User: How does the starting design, an 80-residue minibinder, sit on its target, a ribbon-helix-helix CopG domain-containing protein?
Target: MTSDARFVIISGQESLSDLHEMLLDVDRHLKLSRFALVTLLRRYLEDHISAEGVVDLMEALEMNERVNVDTPRDVGINDVLFELANPEINGDLTKAKALSLIKTLSSKGDGG
Starting design: NFLFFFFMILEGEKVPKIKKLVKPEDWEFYESKVRQLEAVIKAFEKAEKDEQAKAASAKFLKIIGQLDELEEELEEEEKQ

Predicted complex (target, then binder):
């Protein structure tokens, strides 16, 4: 159904349920950018999505083979994914952590 | 079980071999992945439930896959 594009760009504005549905589509390849991550973290800061919602999404993004980082070796995106997807290792997502991660993602490049 | 494989991969050959191939522009990425492997091994060691251990082992294998891709790219460049 959705295999007509080689990469679908994650904007960060999609609903969490839509993003999870996109991840289930075996024919869909997804592109993840710093801008999308910043957008998701801002929605958490604004209480539009929960910490649990962010963490669950980051785990799904981290583990899905069809998710491609814009710059494959971008340390910022890869570190943020690992940090957020692994609260058992890295601690819970808090608003302070979200602000710190946004700053990191914004200062190293073109947030999008 | 997976601890045995973790030690074979991390300390045996895979990670040290990749380190020798890594170029300066990719050192931060490589070092980050090594730190992630070490953190995941500790999470596996501390796991109290099978689900936690399975999650840690899955993440270990994912990171190894990323390092395998890096190794393949670096070996291809070296052949030229």
């Amino acid at each position: 159904m959705t295999s007509d594009a080689r990469f679908v760009i994650i904007s960060g504005q999609e609903s969490l349920s839509d993003l999870h549905e996109m991840l289930l589509d075996v024919d869909r390849h997804l592109k993840l950018s710093r801008f999308a991550l910043v957008t998701l973290l801002r929605r958490y800061l604004e209480d539009h999505i929960s910490a649990e919602g962010v963490v669950d999404l980051m785990e799904a993004l981290e583990m899905n083979e069809r998710v491609n980082v814009d710059t494959p070796r971008d340390v910022g995106i890869n570190d943020v994914l690992f940090e957020l997807a692994n609260p058992e290792i890295n601690g819970d997502l808090t608003k302070a952590k979200a602000l710190s991660l946004i700053k990191t993602l914004s200062s190293k490049g073109d947030g999008g | 079980n997976f601890l045995f494989f973790f030690f074979m991969i991390l300390e045996g050959e895979k990670v040290p071999k990749i380190k020798k191939l890594v170029k300066p522009e990719d050192w931060e990425f490589y070092e980050s992945k090594v730190r992630q492997l070490e953190a995941v091994i500790k999470a596996f060691e501390k796991a109290e439930k099978d689900e936690q251990a399975k999650a840690a082992s899955a993440k270990f294998l994912k990171i190894i896959g990323q390092l395998d891709e890096l190794e393949e790219e670096l070996e291809e460049e070296e052949k030229q």

Expert: It uses its third and fourth helices. Binder Asp26, Phe29, Leu70 and Glu73 gather around target Arg73, while Gln36, Val40 and Ala43 cover target Phe82 and Ile89. Binder Ser32 and Lys33 meet target Asp79 and Asn78, and Lys59 and Lys62 face an acidic patch. All structures and binding effects here are computed, not measured.

User: Is the variant with binder swaps K59Y and E73Y a stronger binder?

Expert: No, it is predicted to be far weaker, with no reliable pose. Binder Lys59 pairs with target Glu59 and Glu62, and binder Glu73 with target Arg73. Neutral tyrosines cannot form those salt bridges, which may explain it.

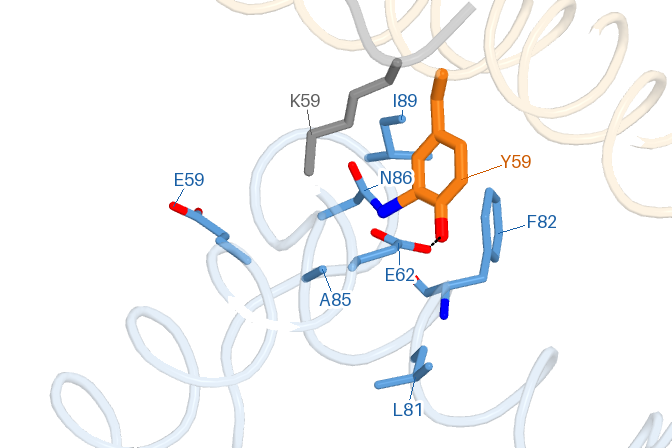
K59Y near target Glu59, Glu62 and Asn86, with the old side chain gray, the new one orange and target residues blue. In every panel, a dashed line is a polar contact in that particular model; a bond that most other predictions lack is treated as absent in the text.

User: Is binding better after E28Y and K62W, or not?

Expert: Not better; it is predicted to be about unchanged, so the start remains the running best. Binder Tyr28 gives up a salt bridge to target Lys108 and only grazes Val75. Trp62 lies against target Met63 and Glu65, perhaps making up for its lost charge pairing with Glu65.

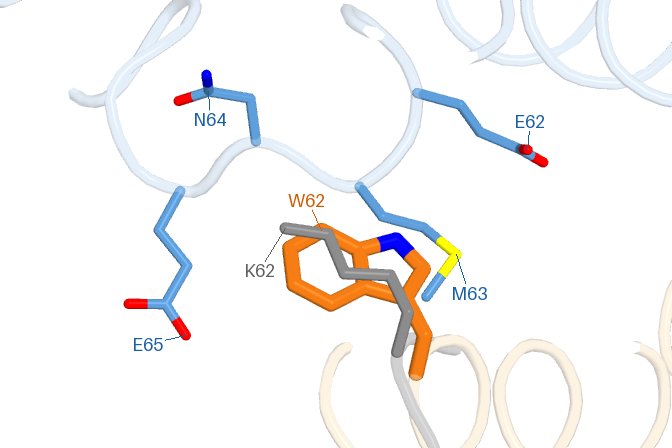
K62W beside target Met63 and Glu65.

User: Where does S32Y with Q36W, V40W and A58W land relative to the running best?

Expert: Far below it in the predictions, without a dependable pose. Binder Ser32 hydrogen-bonds to target Asp79, Gln36 and Val40 rest on target Phe82, and Ala58 skims target Met63. Large rings may crowd this face.

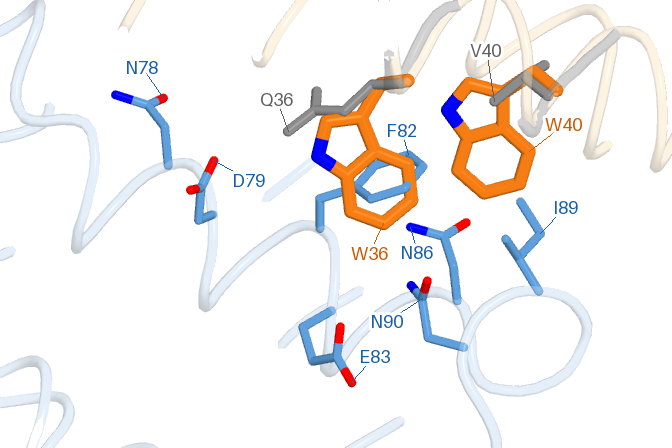
Q36W and V40W near target Phe82, with the variant laid onto the earlier pose.

User: Should D26N with K33R be considered a downgrade?

Expert: Yes, a predicted downgrade. Binder Asn26 loses the salt bridge to target Arg73, and Arg33 leaves target Asn78 to pair with Asp79. The new pairing apparently does not cover the losses.

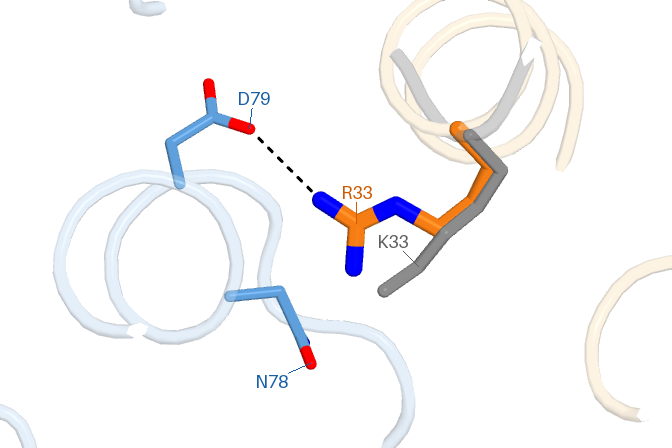
K33R beside target Asn78 and Asp79.

User: Would A39D with K62Y bind weaker or stronger?

Expert: Weaker, the predictions say. Binder Asp39 puts a charge against target Phe82, which alanine only brushes. Tyr62 touches target Glu62 and Met63 but loses the Glu65 salt bridge. Either could be costly.

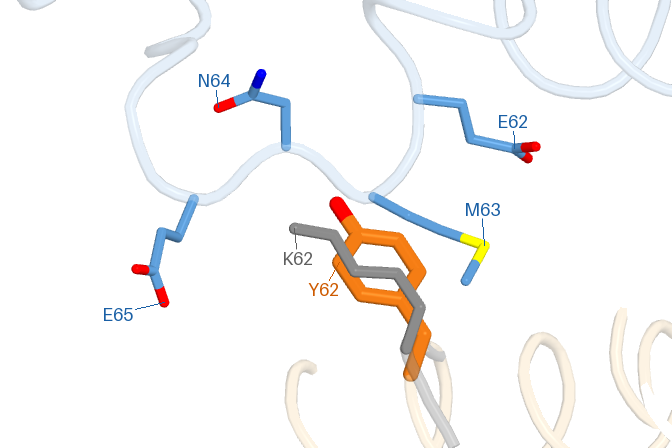
K62Y near target Glu62, Met63 and Glu65.

User: Does E28Q with F29V make a stronger binder?

Expert: No, a much weaker one is predicted. Binder Gln28 loses the salt bridge to target Lys108. Val29 still touches target Arg73 and picks up Val75, but no longer reaches Asn78. Losing the broad ring may matter more, since an earlier candidate tolerates losing that bridge.

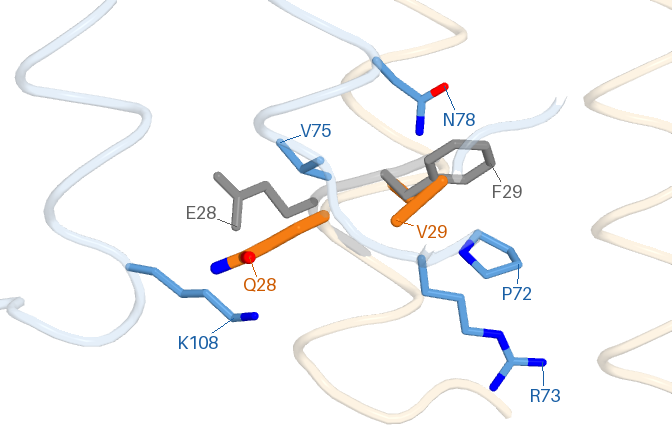
F29V and E28Q near target Arg73, Val75, Asn78 and Lys108.

User: Do D26E and S32N improve binding, or not?

Expert: They do not; predicted binding is worse. Binder Glu26 keeps the salt bridge to target Arg73 but lies less snugly against it. Asn32 keeps the hydrogen bond to target Asp79 and adds contact with Val75. These contacts do not clearly explain the drop.

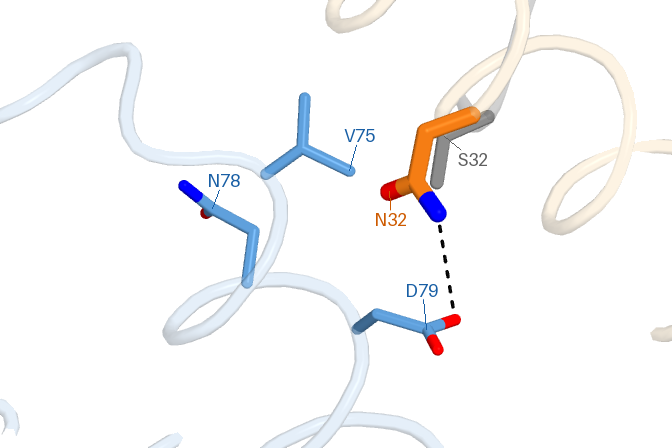
S32N beside target Val75 and Asp79.

User: Where does I63V with L70A land?

Expert: Far below the running best, as modelled. Binder Val63 loses isoleucine's light touch on target Phe82, and Lys62 comes off target Met63. Ala70 still meets target Arg73, but offers less nonpolar surface, a possible cost despite new contacts nearby.

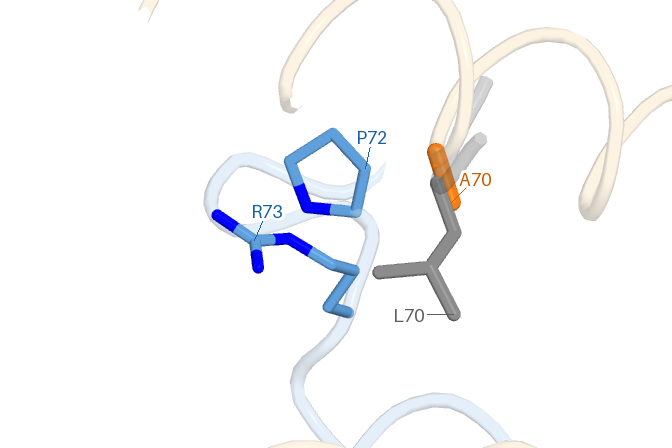
L70A beside target Pro72 and Arg73, with the old binder laid onto the new pose.

User: Is Q66M with L70A a step down?

Expert: Yes, a large predicted one, with no trustworthy pose. Binder Gln66 only grazes target Asn78, while Leu70 supports target Arg73. The recurrence of L70A casts suspicion on it, though it is never tested alone.

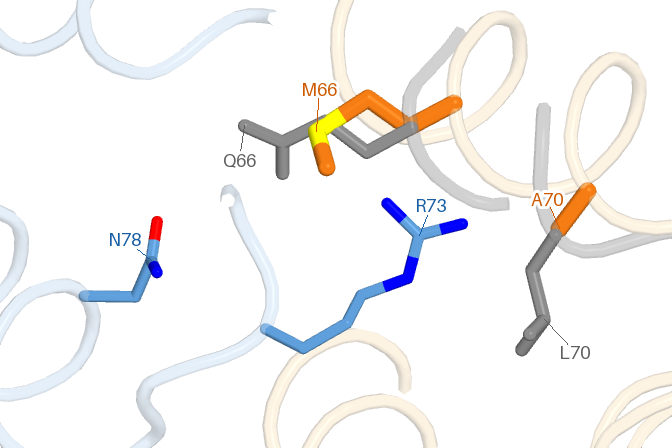
L70A and Q66M near target Arg73 and Asn78.

User: Would F7Q, Y30F, A56F and K62R together bind weaker or stronger?

Expert: Stronger, by prediction, and this candidate becomes the running best. Binder Phe56 reaches target Ile89, where alanine makes no steady contact. Arg62 trades the salt bridge with target Glu65 for hydrogen bonds to the backbone of target Glu62 and Asn64, while lying along Met63 and Glu65. Binder positions 7 and 30 stay off the interface. Both the new nonpolar contact and arginine's extra donors could help.

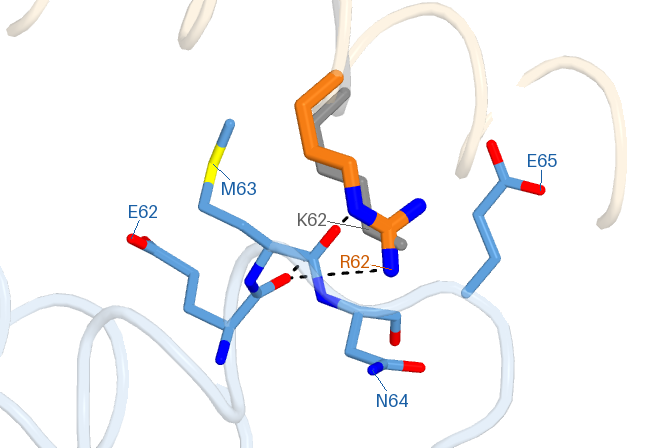
K62R beside target Glu62, Met63, Asn64 and Glu65.

User: Does adding F29Y and E38A give a stronger binder?

Expert: Yes, it is predicted to be stronger, and both swaps carry forward. Binder Tyr29 contacts target Arg73 and Asn78 just as phenylalanine does, and position 38 stays clear of the target. Binder Glu69 gains a salt bridge to Arg73, which may contribute, although Ala39 eases off target Phe82.

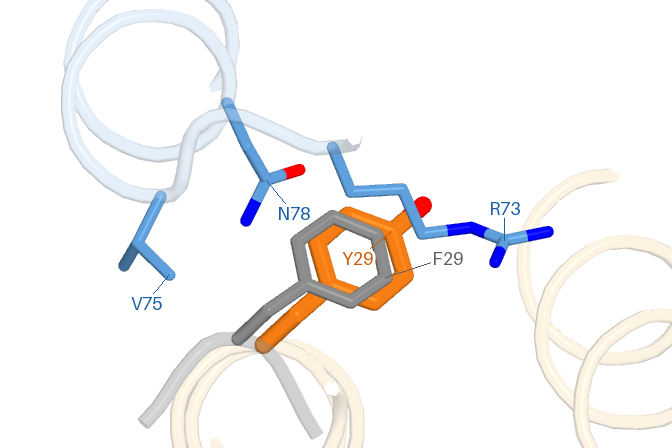
F29Y near target Arg73, Val75 and Asn78.

User: Is binding better after K33N and A39Y?

Expert: No, it is computed to be far worse, and the pose is uncertain. In the running best, binder Lys33 hydrogen-bonds to target Asn78, and Ala39 skims target Phe82 and Ile89. Asparagine may fall short, or tyrosine may not fit.

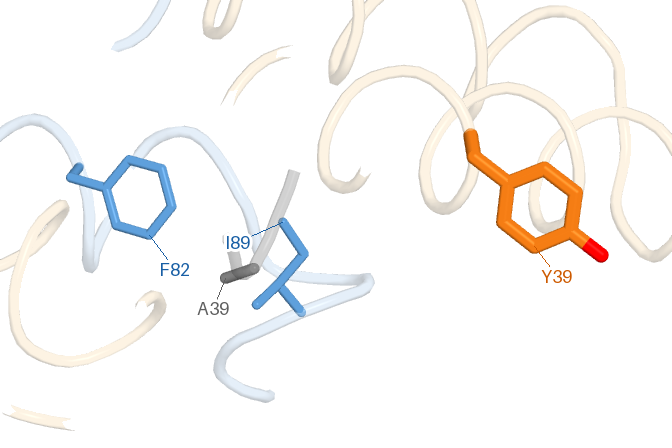
A39Y near target Phe82 and Ile89, with the variant laid onto the earlier pose.

User: Where do Y29L, Q36V, K59F and E73D put the design?

Expert: Far below the running best, with no convincing pose predicted. The swaps disturb binder contacts with target Arg73, Asn78 and Phe82. Phe59 also cannot reproduce lysine's salt bridges to target Glu59 and Glu62 or its hydrogen bond to Asn86. Blame cannot be pinned on one swap.

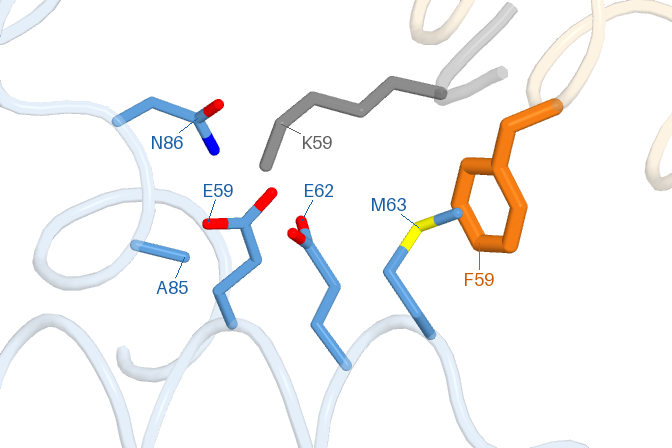
K59F near target Glu59, Glu62 and Asn86, with the variant laid onto the earlier pose.

User: Should F4L, W27I, E28P and A55F count as a downgrade?

Expert: No, essentially a lateral move in the predictions, so the running best stays. Binder Pro28 loosens the contact with target Val75, while Phe55 gains one with target Glu59. Binder positions 4 and 27 make no steady contact either way.

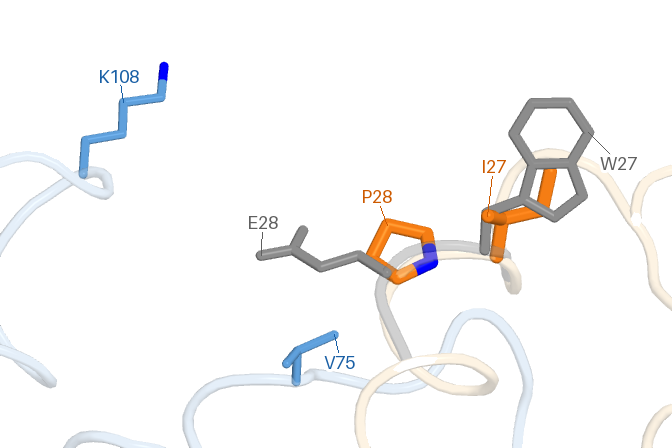
E28P and W27I near target Val75 and Lys108.

User: Would L3I, Q7L, E28P and E73D bind weaker or stronger?

Expert: Probably neither; predicted binding is roughly equal, and nothing carries forward. Binder Asp73 keeps the salt bridge to target Arg73, though Glu69 loses its own. Pro28 again just brushes target Val75, and binder positions 3 and 7 remain off the interface.

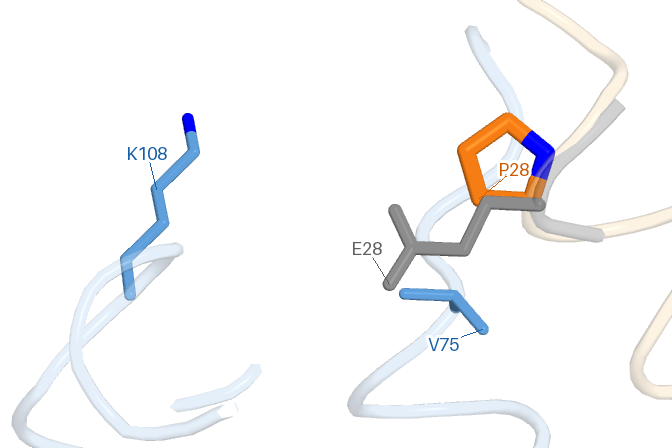
E28P near target Val75 and Lys108.

User: Is the K33N, V40M, F56N and R62W variant a stronger binder?

Expert: No, it is predicted to be much weaker, with no settled pose. The original binder side chains hold target Asn78, Phe82, Ile89 and the backbone around Asn64, respectively. Trp62 appears earlier without a net loss, so the other swaps may matter more.

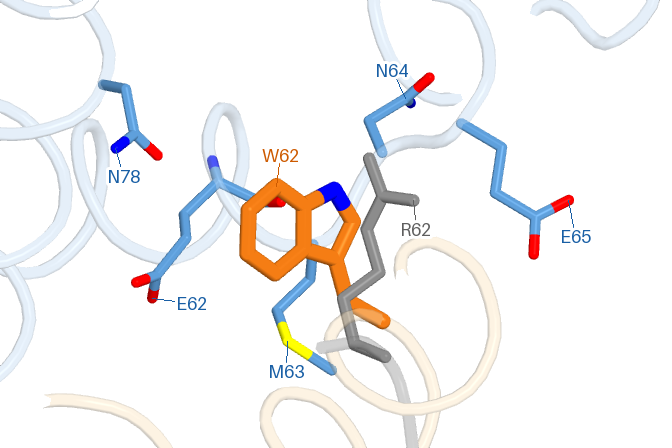
R62W near target Glu62, Met63, Asn64 and Glu65, with the variant laid onto the earlier pose.

User: Is binding better after Y29F and K33E, or not?

Expert: Not better; it is modelled as far worse, without a reliable pose. Binder Phe29 fits against target Arg73 and Asn78 in earlier designs, so K33E is the likelier cause. Glutamate cannot donate lysine's hydrogen bond to Asn78 and may repel target Asp79.

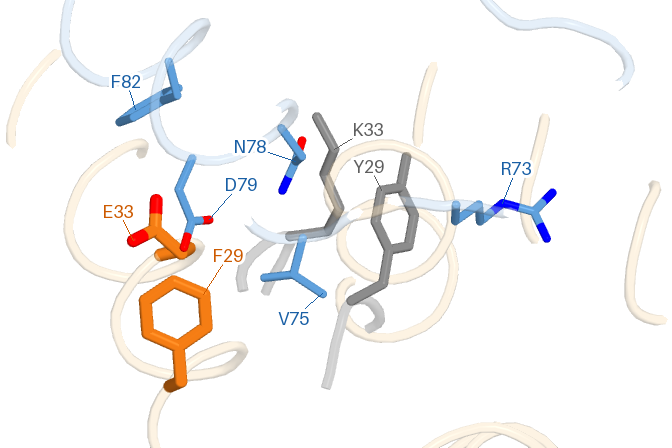
Y29F and K33E near target Arg73, Asn78 and Asp79, with the variant laid onto the earlier pose.

User: Where does E28R with S32V, F56I and L70I land?

Expert: Far below the running best, by prediction. Binder Val32 cannot make serine's hydrogen bonds to target Asn78 and Asp79, and Ile56 loses touch with target Glu88 and Ile89. Arg28 only skims the target. Ile70 still meets target Arg73, but the salt bridge from binder Glu69 disappears.

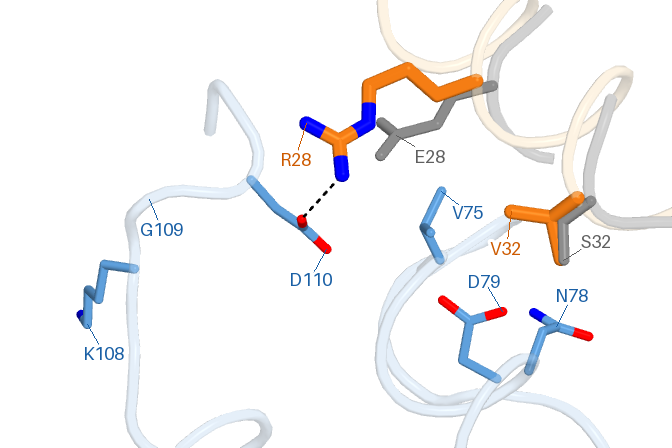
E28R and S32V near target Val75, Asn78, Asp79 and Asp110.

User: Is S32V with A39L, A43L and F56Y a downgrade?

Expert: Yes, a large predicted downgrade. Binder Leu39 and Leu43 add contact around target Phe82, Glu88 and Ile89, and Tyr56 hydrogen-bonds to Glu88 but leaves Ile89. Val32 again forfeits serine's hydrogen bonds, and Glu69 loses target Arg73. The added contact apparently cannot compensate.

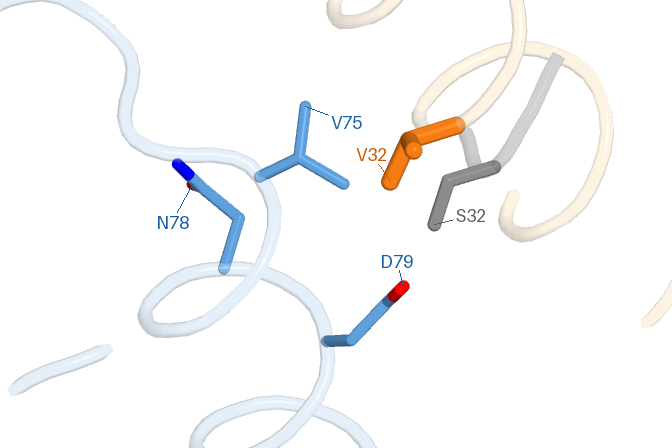
S32V near target Val75, Asn78 and Asp79.

User: Which design comes out best overall?

Expert: The one carrying F7Q, F29Y, Y30F, E38A, A56F and K62R. It is predicted to bind better than the start, with a confidently modelled interface.
Final design: NFLFFFQMILEGEKVPKIKKLVKPEDWEYFESKVRQLAAVIKAFEKAEKDEQAKAFSAKFLRIIGQLDELEEELEEEEKQ

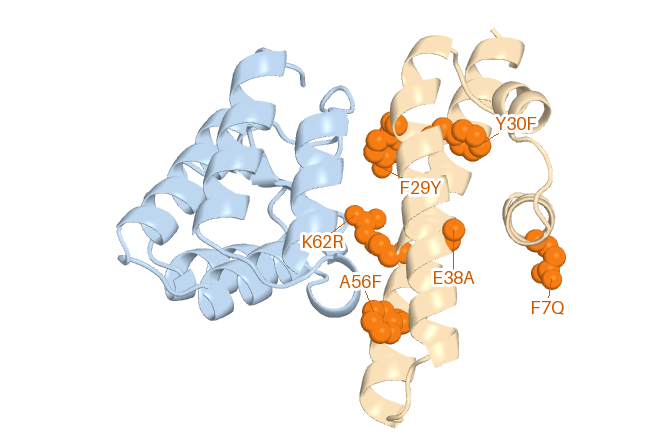
The whole final complex, with the target pale blue, the binder pale orange and side chains that differ from the start as orange spheres.

User: What does this target want from a binder?

Expert: Every candidate combines swaps, so preferences at single positions are inferences. Around target Arg73, the predictions favor acids at binder positions 26, 69 and 73, an aromatic ring at 29 and leucine at 70. At target Asn78 and Asp79, they favor the hydrogen-bond donors Ser32 and Lys33.

Target Phe82 and Ile89 suit the binder's modestly sized Gln36, Ala39, Val40 and Ala43, with Phe56 reaching in alongside. The acidic patch suits binder Lys59 for salt bridges and Arg62 for backbone hydrogen bonds. Binder position 28 is more forgiving.

The predictions argue against aromatics at binder position 59, valine at 32, asparagine or glutamate at 33, shrinking Leu70, and crowding target Phe82 with bulky side chains.